Swapping residues in an antibody against a DUF424 family protein

The target is a DUF424 family protein from a Micrarchaeota archaeon: MYINLSVRGEKRIVAACDSELLGQVFEEGGAILDLERHKSFYMGEKADAGKLGNALGKFDSANLVGKKAVGVALERGIAEKEDVKYIKKVPHLQIYRI

The starting antibody Fv, numbered sequentially along each chain: VH: QVQLVQSGAEVKKPGASVKVSCKASGYTFRLYAMQWVRQAPGQGLEWMGEIDIILDLIEYTENFKDRVTMTRDTSTSTVYMELSSLRSEDTAVYYCARDPWDGESEEDRQVWGQGTLVTVSS VL: DIQMTQSPSSLSASVGDRVTITCGASENIYYNLNWYQQKPGKAPKLLIYGADDLEDGVPSRFSGSGSGTDFTLTISSLQPEDFATYYCQNIYNNIYTFGQGTKVEIK

Modelled complex:
């Protein structure tokens, strides 16, 4: 998968996307998941489960796309299956810390 | 070491069911989806479906959706594939296969089980 | 389900030959295609993922190209160990169908 770690206004952001999904557009009903238009938000460096898991140890928000990226968050218990949204069976998870 | 160990060969009559197990070891079972693929003698690979362990998502091809059931037991790190209403053309080797990860370790490579021969004869 | 059609079904070639195998998808799958090699009595081995990304440990004589509905596997200089059956696989849209296979034989 790809991971992009960024900081915006002192907020740490973890963006990750399964490699096979980048450059694709998924549309279902009125909802769109446009991974071509938003490619640069997710595209940083290659990462395995361990690297993403470490980044999810401390963050202000996370935006995760794909079963591999979302699976890491669920395995670490920082989100629940009910928090996951789907477009064309592609899982998408957004987490905000207060 | 990552391993997928499947249950042994089975001989069945037409109309019966078969349940093949695939026991995983050497990795975090819930992080990887498990696929089932079969190959009839002298024939090509046929993808049957996938179970995503942590998301509870199951997909079957149209050819199998009415006859196949995939389940998992996380306490034993085991995936099951059950095929019902067997016919002679279901004679094949059935493989479980784990999705690869983009990791740099050997543990992240695609892994296949050894295969399970199911013979359906009248 | 997305249908994958390989061509040719089989071919005969000599060591050193350039071999080209094609795979057509029934709908746009973007770059979501894998190539596998299978030798008799063995499980398939992943060669190329995402249409053109060579898997680690796979010799550089293997290459993949294409997108959308038309994909190609090329072996630039066939070696004795390359006589096998090759499969494409769609990995788009959660139903991961295989092509019917291409058997590469010694002439």
């Amino acid at each position: 998968m790809y991971i992009n770690l960024s900081v915006r206004g002192e907020k740490r952001i973890v963006a990750a996307c399964d490699s096979e999904l980048l450059g694709q557009v998924f549309e279902e009903g009125g909802a769109i998941l446009d991974l071509e238009r938003h490619k640069s938000f997710y595209m940083g460096e290659k990462a395995d489960a361990g690297k993403l898991g470490n980044a999810l140890g401390k963050f202000d928000s996370a935006n995760l796309v794909g079963k591999k990226a979302v699976g890491v968050a669920l395995e670490r218990g920082i989100a629940e299956k009910e928090d996951v949204k789907y477009i064309k069976k592609v899982p998408h998870l957004q987490i905000y810390r207060i | 070491q990552v391993q997928l160990v499947q249950s042994g060969a089975e001989v069945k009559k037409p109309g019966a069911s078969v349940k093949v197990s695939c026991k995983a070891s050497g990795y975090t079972f819930r992080l990887y989806a498990m696929q089932w693929v079969r190959q009839a003698p002298g024939q090509g690979l046929e993808w049957m479906g996938e179970i995503d362990i942590i998301l509870d998502l199951i997909e079957y091809t149209e050819n199998f959706k009415d006859r196949v059931t995939m389940t998992r037991d996380t306490s034993t790190s085991t995936v099951y594939m059950e095929l019902s209403s067997l016919r002679s053309e279901d004679t094949a080797v059935y493989y479980c296969a784990r999705d690869p990860w983009d990791g740099e370790s050997e543990e992240d490579r695609q892994v296949w089980g050894q295969g399970t021969l199911v013979t359906v004869s009248s | 389900d997305i249908q994958m059609t390989q061509s040719p079904s089989s071919l005969s070639a000599s060591v050193g030959d350039r071999v080209t195998i094609t795979c057509g998808a029934s709908e746009n799958i973007y770059y979501n295609l894998n190539w596998y090699q299978q030798k008799p009595g063995k499980a398939p081995k992943l060669l190329i993922y995402g249409a053109d990304d060579l898997e680690d440990g796979v010799p550089s004589r293997f290459s993949g190209s294409g997108s959308g509905t038309d994909f190609t596997l090329t072996i630039s200089s066939l070696q004795p160990e390359d006589f096998a059956t090759y499969y494409c696989q769609n990995i788009y849209n959660n139903i991961y169908t295989f092509g019917q296979g291409t058997k590469v034989e010694i002439k």

Every structure and outcome here is predicted from modeled complexes, not measured.

1. Problem: How does the starting design take heavy L to Y at position 31, D to S at 102 and D to W at 108? Solution: The variant scores far below it. Heavy L31 lay against target V72 and E75, D102 hydrogen-bonded to target S19 and the M1 backbone, and D108 sat near like-charged target D48. The variant has no reliable placement, so its contacts cannot be read.

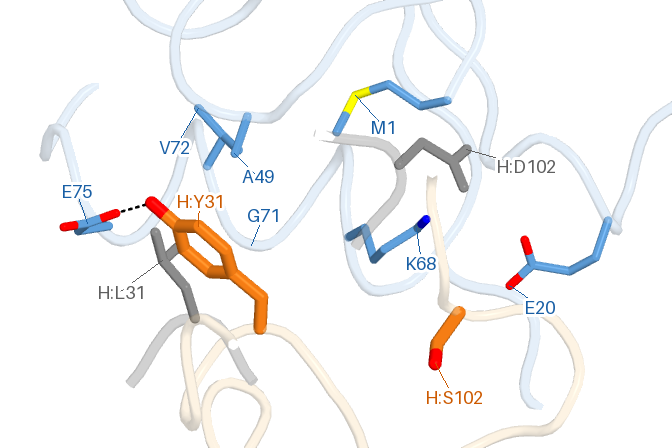
Heavy positions 31 (L to Y) and 102 (D to S) near target M1, V72 and E75, with old side chains gray, new ones orange and target residues blue. Each close-up shows one of several predicted models, with close polar atoms joined by dashes; the description keeps to bonds found in a majority of the models.

2. Problem: What about heavy E to K at position 50, I to Y at 54 and D to Y at 56? Solution: Predicted binding weakens greatly, and the pose becomes uncertain. Heavy E50 and D56 formed salt bridges with target K67 and K81, while I54 rested on target G71, L74 and E75. Facing lysine with lysine may contribute.

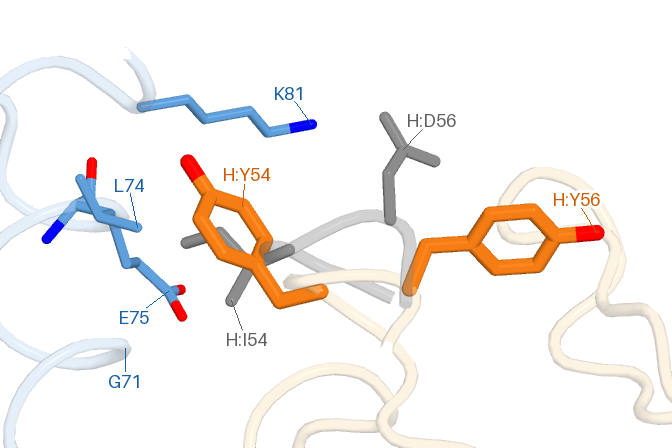
Heavy positions 54 (I to Y) and 56 (D to Y) near target L74, E75 and K81.

3. Problem: What follows from heavy T to N at position 28, with light Y to N at 30 and Y to K at 92? Solution: The prediction is about level, so the incumbent stays. Heavy N28 gains a hydrogen bond to target E75, but light N30 loosens contact with target Q24, and light K92 keeps Q24 while losing F26. Gains and losses may cancel.

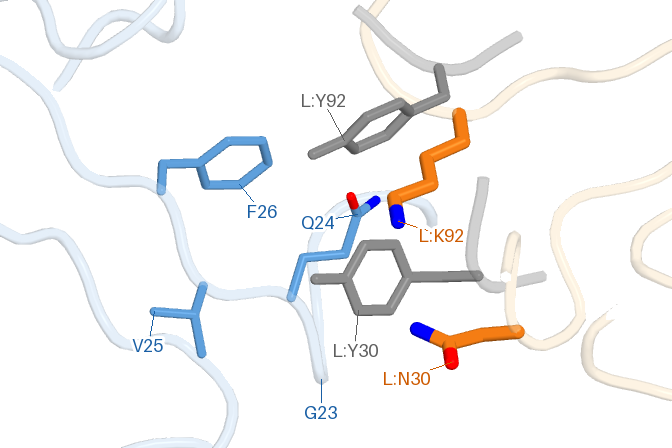
Light positions 30 (Y to N) and 92 (Y to K) near target Q24 and F26.

4. Problem: How do heavy I to L at position 54, L to I at 55 and D to E at 99 fare? Solution: They underperform badly in silico, with no dependable pose. Heavy I54 and L55 both met target L74, and D99 paired with target K67. The chemistry is conserved, so branching or reach may matter.

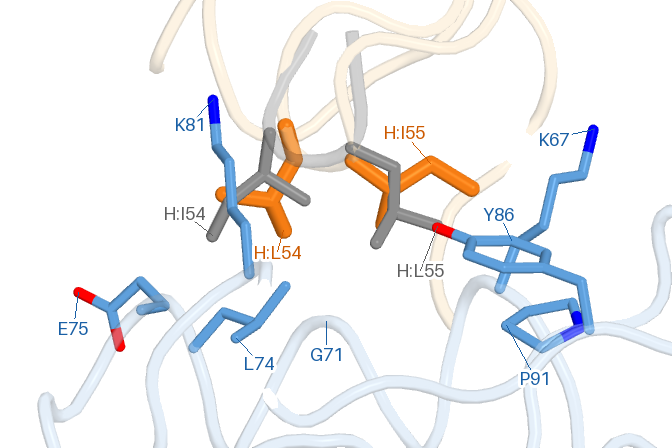
Heavy positions 54 (I to L) and 55 (L to I) near target K67, L74 and P91.

5. Problem: What comes of heavy D to F at position 52 and D to E at 102, with light Y to K at 92? Solution: The variant comes out ahead in the prediction and becomes the incumbent. Heavy D52 only grazed target K67, whereas F52 lies against it, plausibly along the lysine's hydrocarbon stem. Heavy E102 preserves the bonds to target M1 and S19, and light K92 retains Q24. Salt bridges also form from heavy D99 to target K68 and light D53 to target K46, while heavy D56 loses its own. The swaps share the credit.

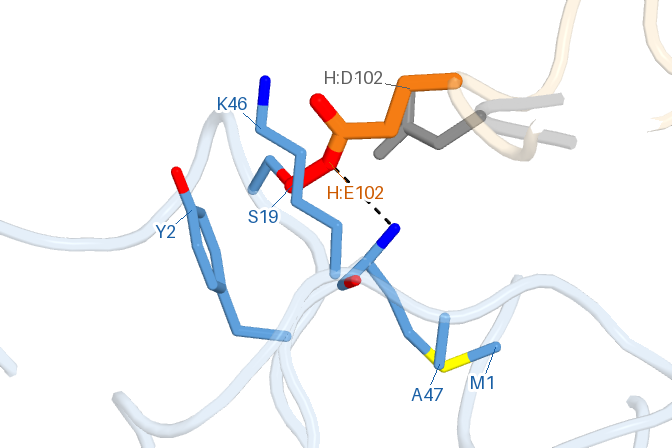
Heavy position 102 (D to E) near target M1, S19 and K46.

6. Problem: What does heavy L to A at position 57 do? Solution: It scores far below the incumbent and leaves the placement doubtful. Heavy L57 only brushed target K89, which hardly explains this. It lay against target Y86 in the starting design, so its bulk may support this edge.

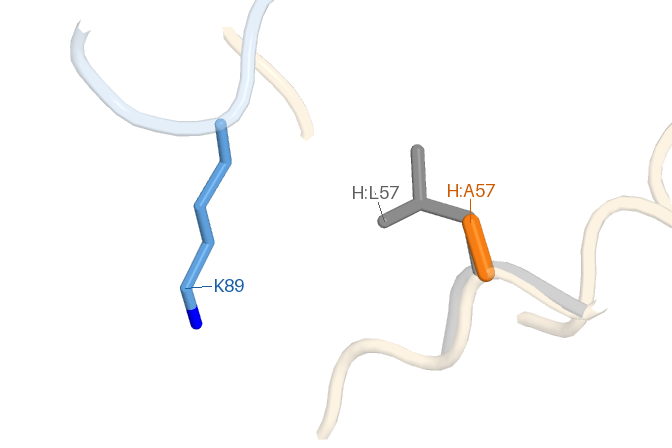
Heavy position 57 (L to A) near target K89.

7. Problem: What happens with heavy E to Q at position 102 and light D to Q at 53? Solution: The pair is far inferior by the score, without a trustworthy pose. Heavy E102 bonded to target M1 and S19, and light D53 paired with target K46. Amides can hydrogen-bond but cannot form salt bridges, suggesting that charge matters at one or both sites.

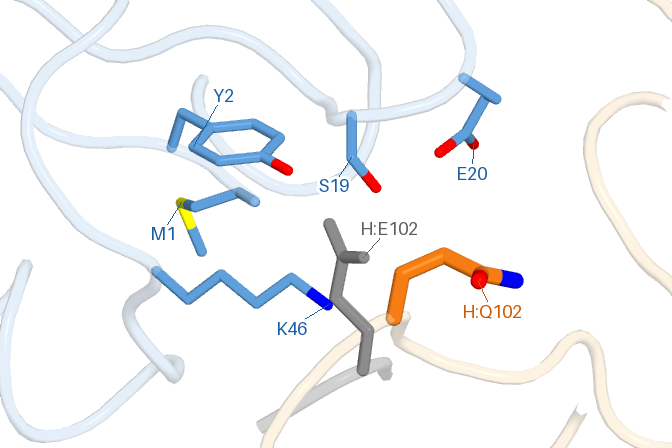
Heavy position 102 (E to Q) near target M1, S19 and K46.

8. Problem: How does heavy L to D at position 55 compare? Solution: It is predicted to weaken binding sharply, and no clear pose emerges. Heavy L55 nestled against target K67, L74 and P91. Despite the nearby lysine, this largely nonpolar patch probably suits a short, charged side chain poorly.

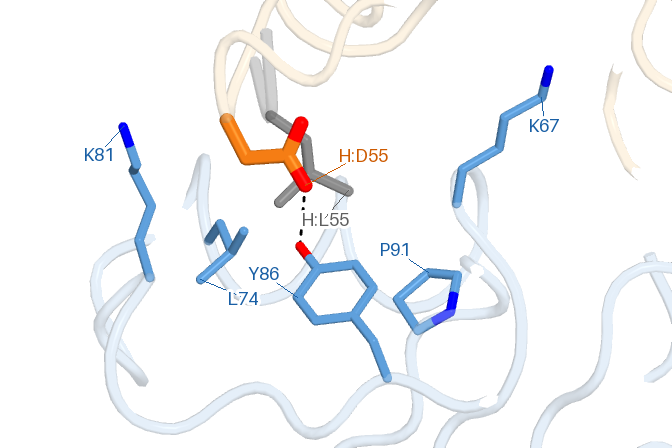
Heavy position 55 (L to D) near target K67, L74 and P91.

9. Problem: What does heavy T to N at position 28 do alone? Solution: It outperforms the incumbent in silico and is carried forward. Both side chains only skim target E75. Elsewhere, the heavy I58 backbone gains a hydrogen bond to target K89, and heavy R30 eases off E75. These contacts do not clearly explain the gain.

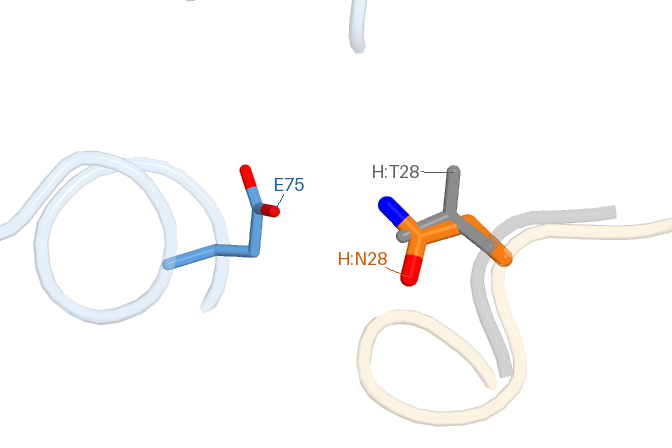
Heavy position 28 (T to N) near target E75.

10. Problem: What about heavy I to L at position 54 with light Y to N at 30? Solution: The variant falls far behind in the prediction. Heavy L54 keeps target G71 and L74 and bonds through its backbone to K81, but loses E75, while heavy L55 slips off target K67 and V70. Light N30 gives up the tyrosine's hold on target G23 and Q24. That light swap was tolerated in variant 3, casting suspicion on heavy L54 without isolating it.

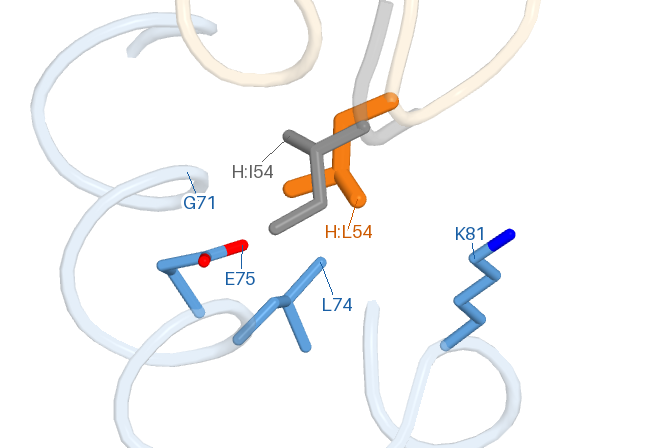
Heavy position 54 (I to L) near target G71, L74, E75 and K81.

11. Problem: Where do heavy F to L at position 52 and I to V at 58 lead? Solution: The variant scores far lower and cannot be placed reliably. Heavy F52 covered target K67 and K68, and I58 reached target K89 through its backbone. Valine retains that backbone, making the lost ring the likelier cause.

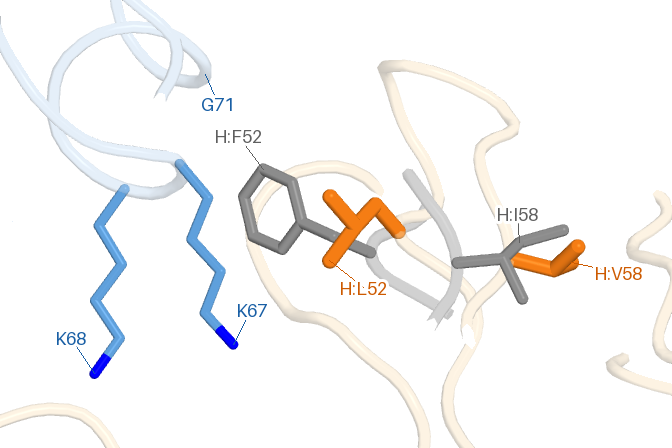
Heavy positions 52 (F to L) and 58 (I to V) near target K67 and K68.

12. Problem: What results from heavy R to T at position 30 and light Y to M at 96? Solution: The variant underperforms in silico. Heavy position 30 touches target E75 only lightly either way. Light M96 lacks tyrosine's hydroxyl and loses the hydrogen bond to target K67, a plausible cost.

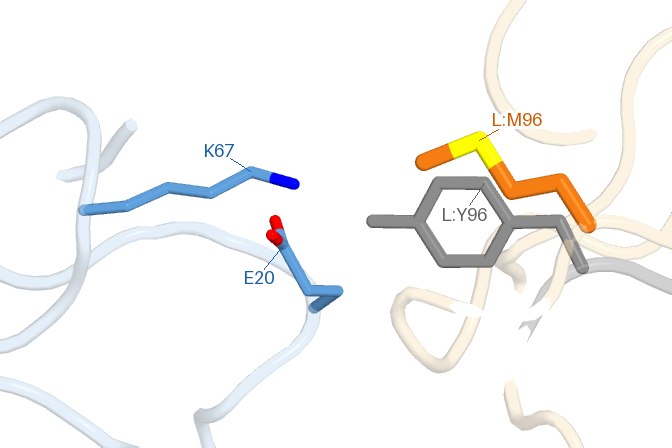
Light position 96 (Y to M) near target E20 and K67.

13. Problem: How do heavy W to Y at position 101 and E to M at 102 fare alongside light N to R at 32? Solution: Predicted binding weakens greatly, leaving the pose unresolved. Heavy W101 spanned target M1, D48, A49, K68 and V72. Heavy E102 bonded to target S19, and light N32 to the target E20 backbone. Disrupting these polar contacts may be responsible.

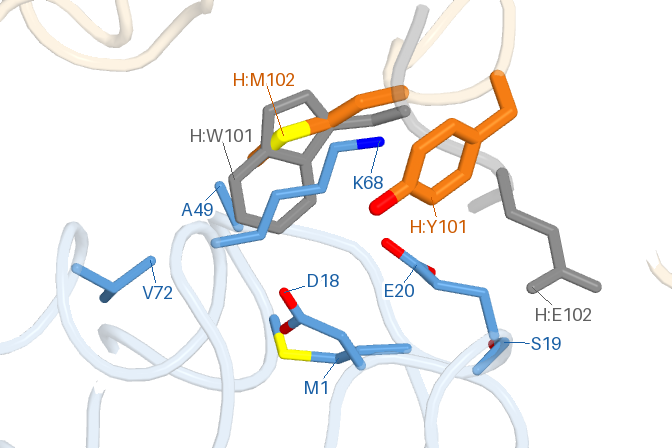
Heavy positions 101 (W to Y) and 102 (E to M), laid onto the earlier pose near target M1, S19 and K68.

14. Problem: What about heavy P to L at position 100, W to D at 101 and E to P at 104? Solution: The score is about the same, and the incumbent stays. Heavy L100 loses the backbone bond to target K68, and P104 merely grazes target D48. Heavy D101 trades tryptophan's broad coverage for contact with D48 and a hydrogen bond to the target A49 backbone, so the large ring appears replaceable.

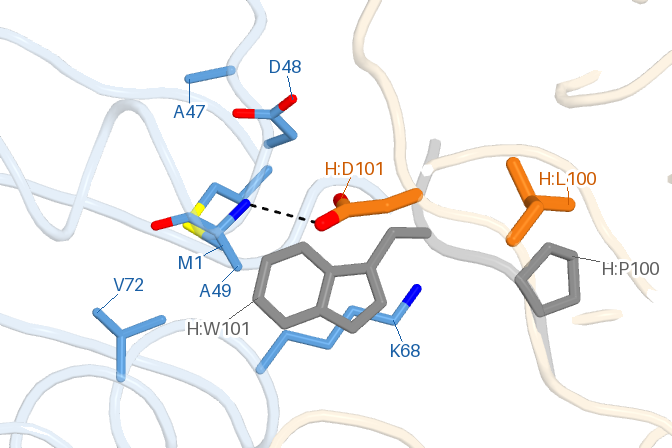
Heavy positions 100 (P to L) and 101 (W to D) near target D48, A49 and K68.

15. Problem: What follows from heavy E to G at position 50 and L to W at 55? Solution: The variant is far inferior by the score, and its placement is unclear. Glycine cannot supply the salt bridge to target K67, and tryptophan may crowd the space leucine filled among target K67, V70, L74 and P91.

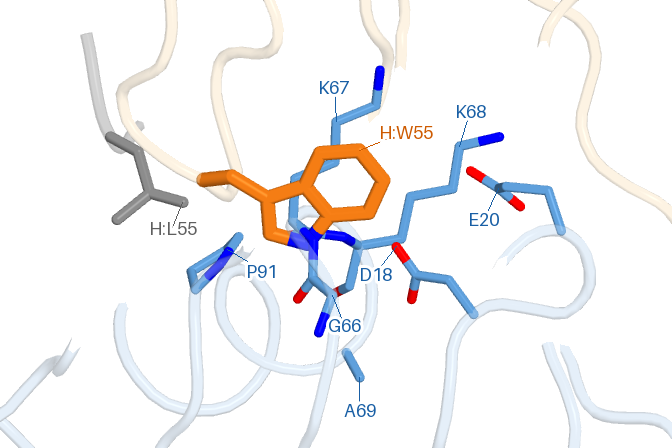
Heavy position 55 (L to W), laid onto the earlier pose near target K67 and P91.

16. Problem: What do heavy P to K at position 100 and W to D at 101 do? Solution: They are predicted to strengthen binding and are kept. Heavy D101 again meets target D48 and bonds to the A49 backbone, while heavy E102 settles against target A47. Heavy K100 loses the bond to target K68 and makes no lasting target contact. The edge over variant 14 points to heavy K100 or the retained E104, perhaps through loop shape or charge balance.

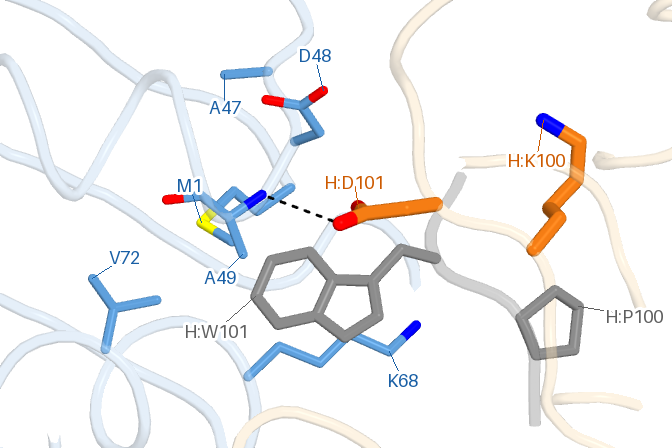
Heavy positions 100 (P to K) and 101 (W to D) near target D48, A49 and K68.

Variant 16 is the best overall, scoring far above the start with a confidently modeled interface. It carries heavy N28, F52, K100, D101 and E102, plus light K92: VH: QVQLVQSGAEVKKPGASVKVSCKASGYNFRLYAMQWVRQAPGQGLEWMGEIFIILDLIEYTENFKDRVTMTRDTSTSTVYMELSSLRSEDTAVYYCARDKDEGESEEDRQVWGQGTLVTVSS VL: DIQMTQSPSSLSASVGDRVTITCGASENIYYNLNWYQQKPGKAPKLLIYGADDLEDGVPSRFSGSGSGTDFTLTISSLQPEDFATYYCQNIKNNIYTFGQGTKVEIK

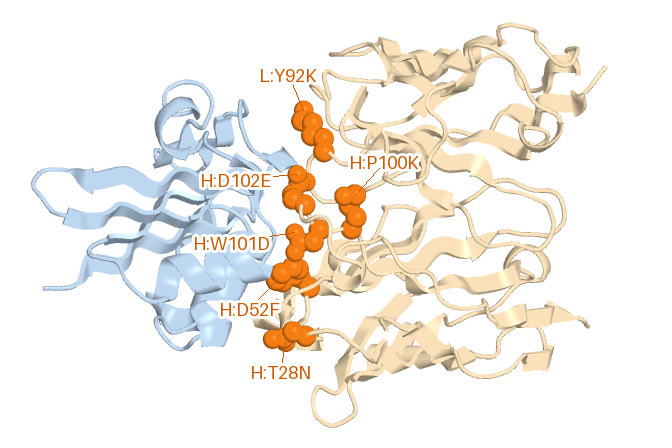
The final complex, with the target pale blue, the binder pale orange and changed side chains as orange spheres.

The predictions favor surrounding target K67 with an acid at heavy 50, an aromatic ring at heavy 52 and a hydrogen-bonding tyrosine at light 96. Medium-sized aliphatic residues, heavy I54, L55 and L57, suit the surface around target V70, L74 and Y86, while polar heavy N28 and R30 meet target E75. Acids at heavy 102 and light 53 complement target K46, and heavy D101, accompanied by K100, bonds to the target A49 backbone. The predictions disfavor charge at heavy 55 and shrinking heavy 57. On the less certain evidence of combined swaps, they also discourage reshaping heavy 54 or 55 and removing the acids facing target K46 and K67.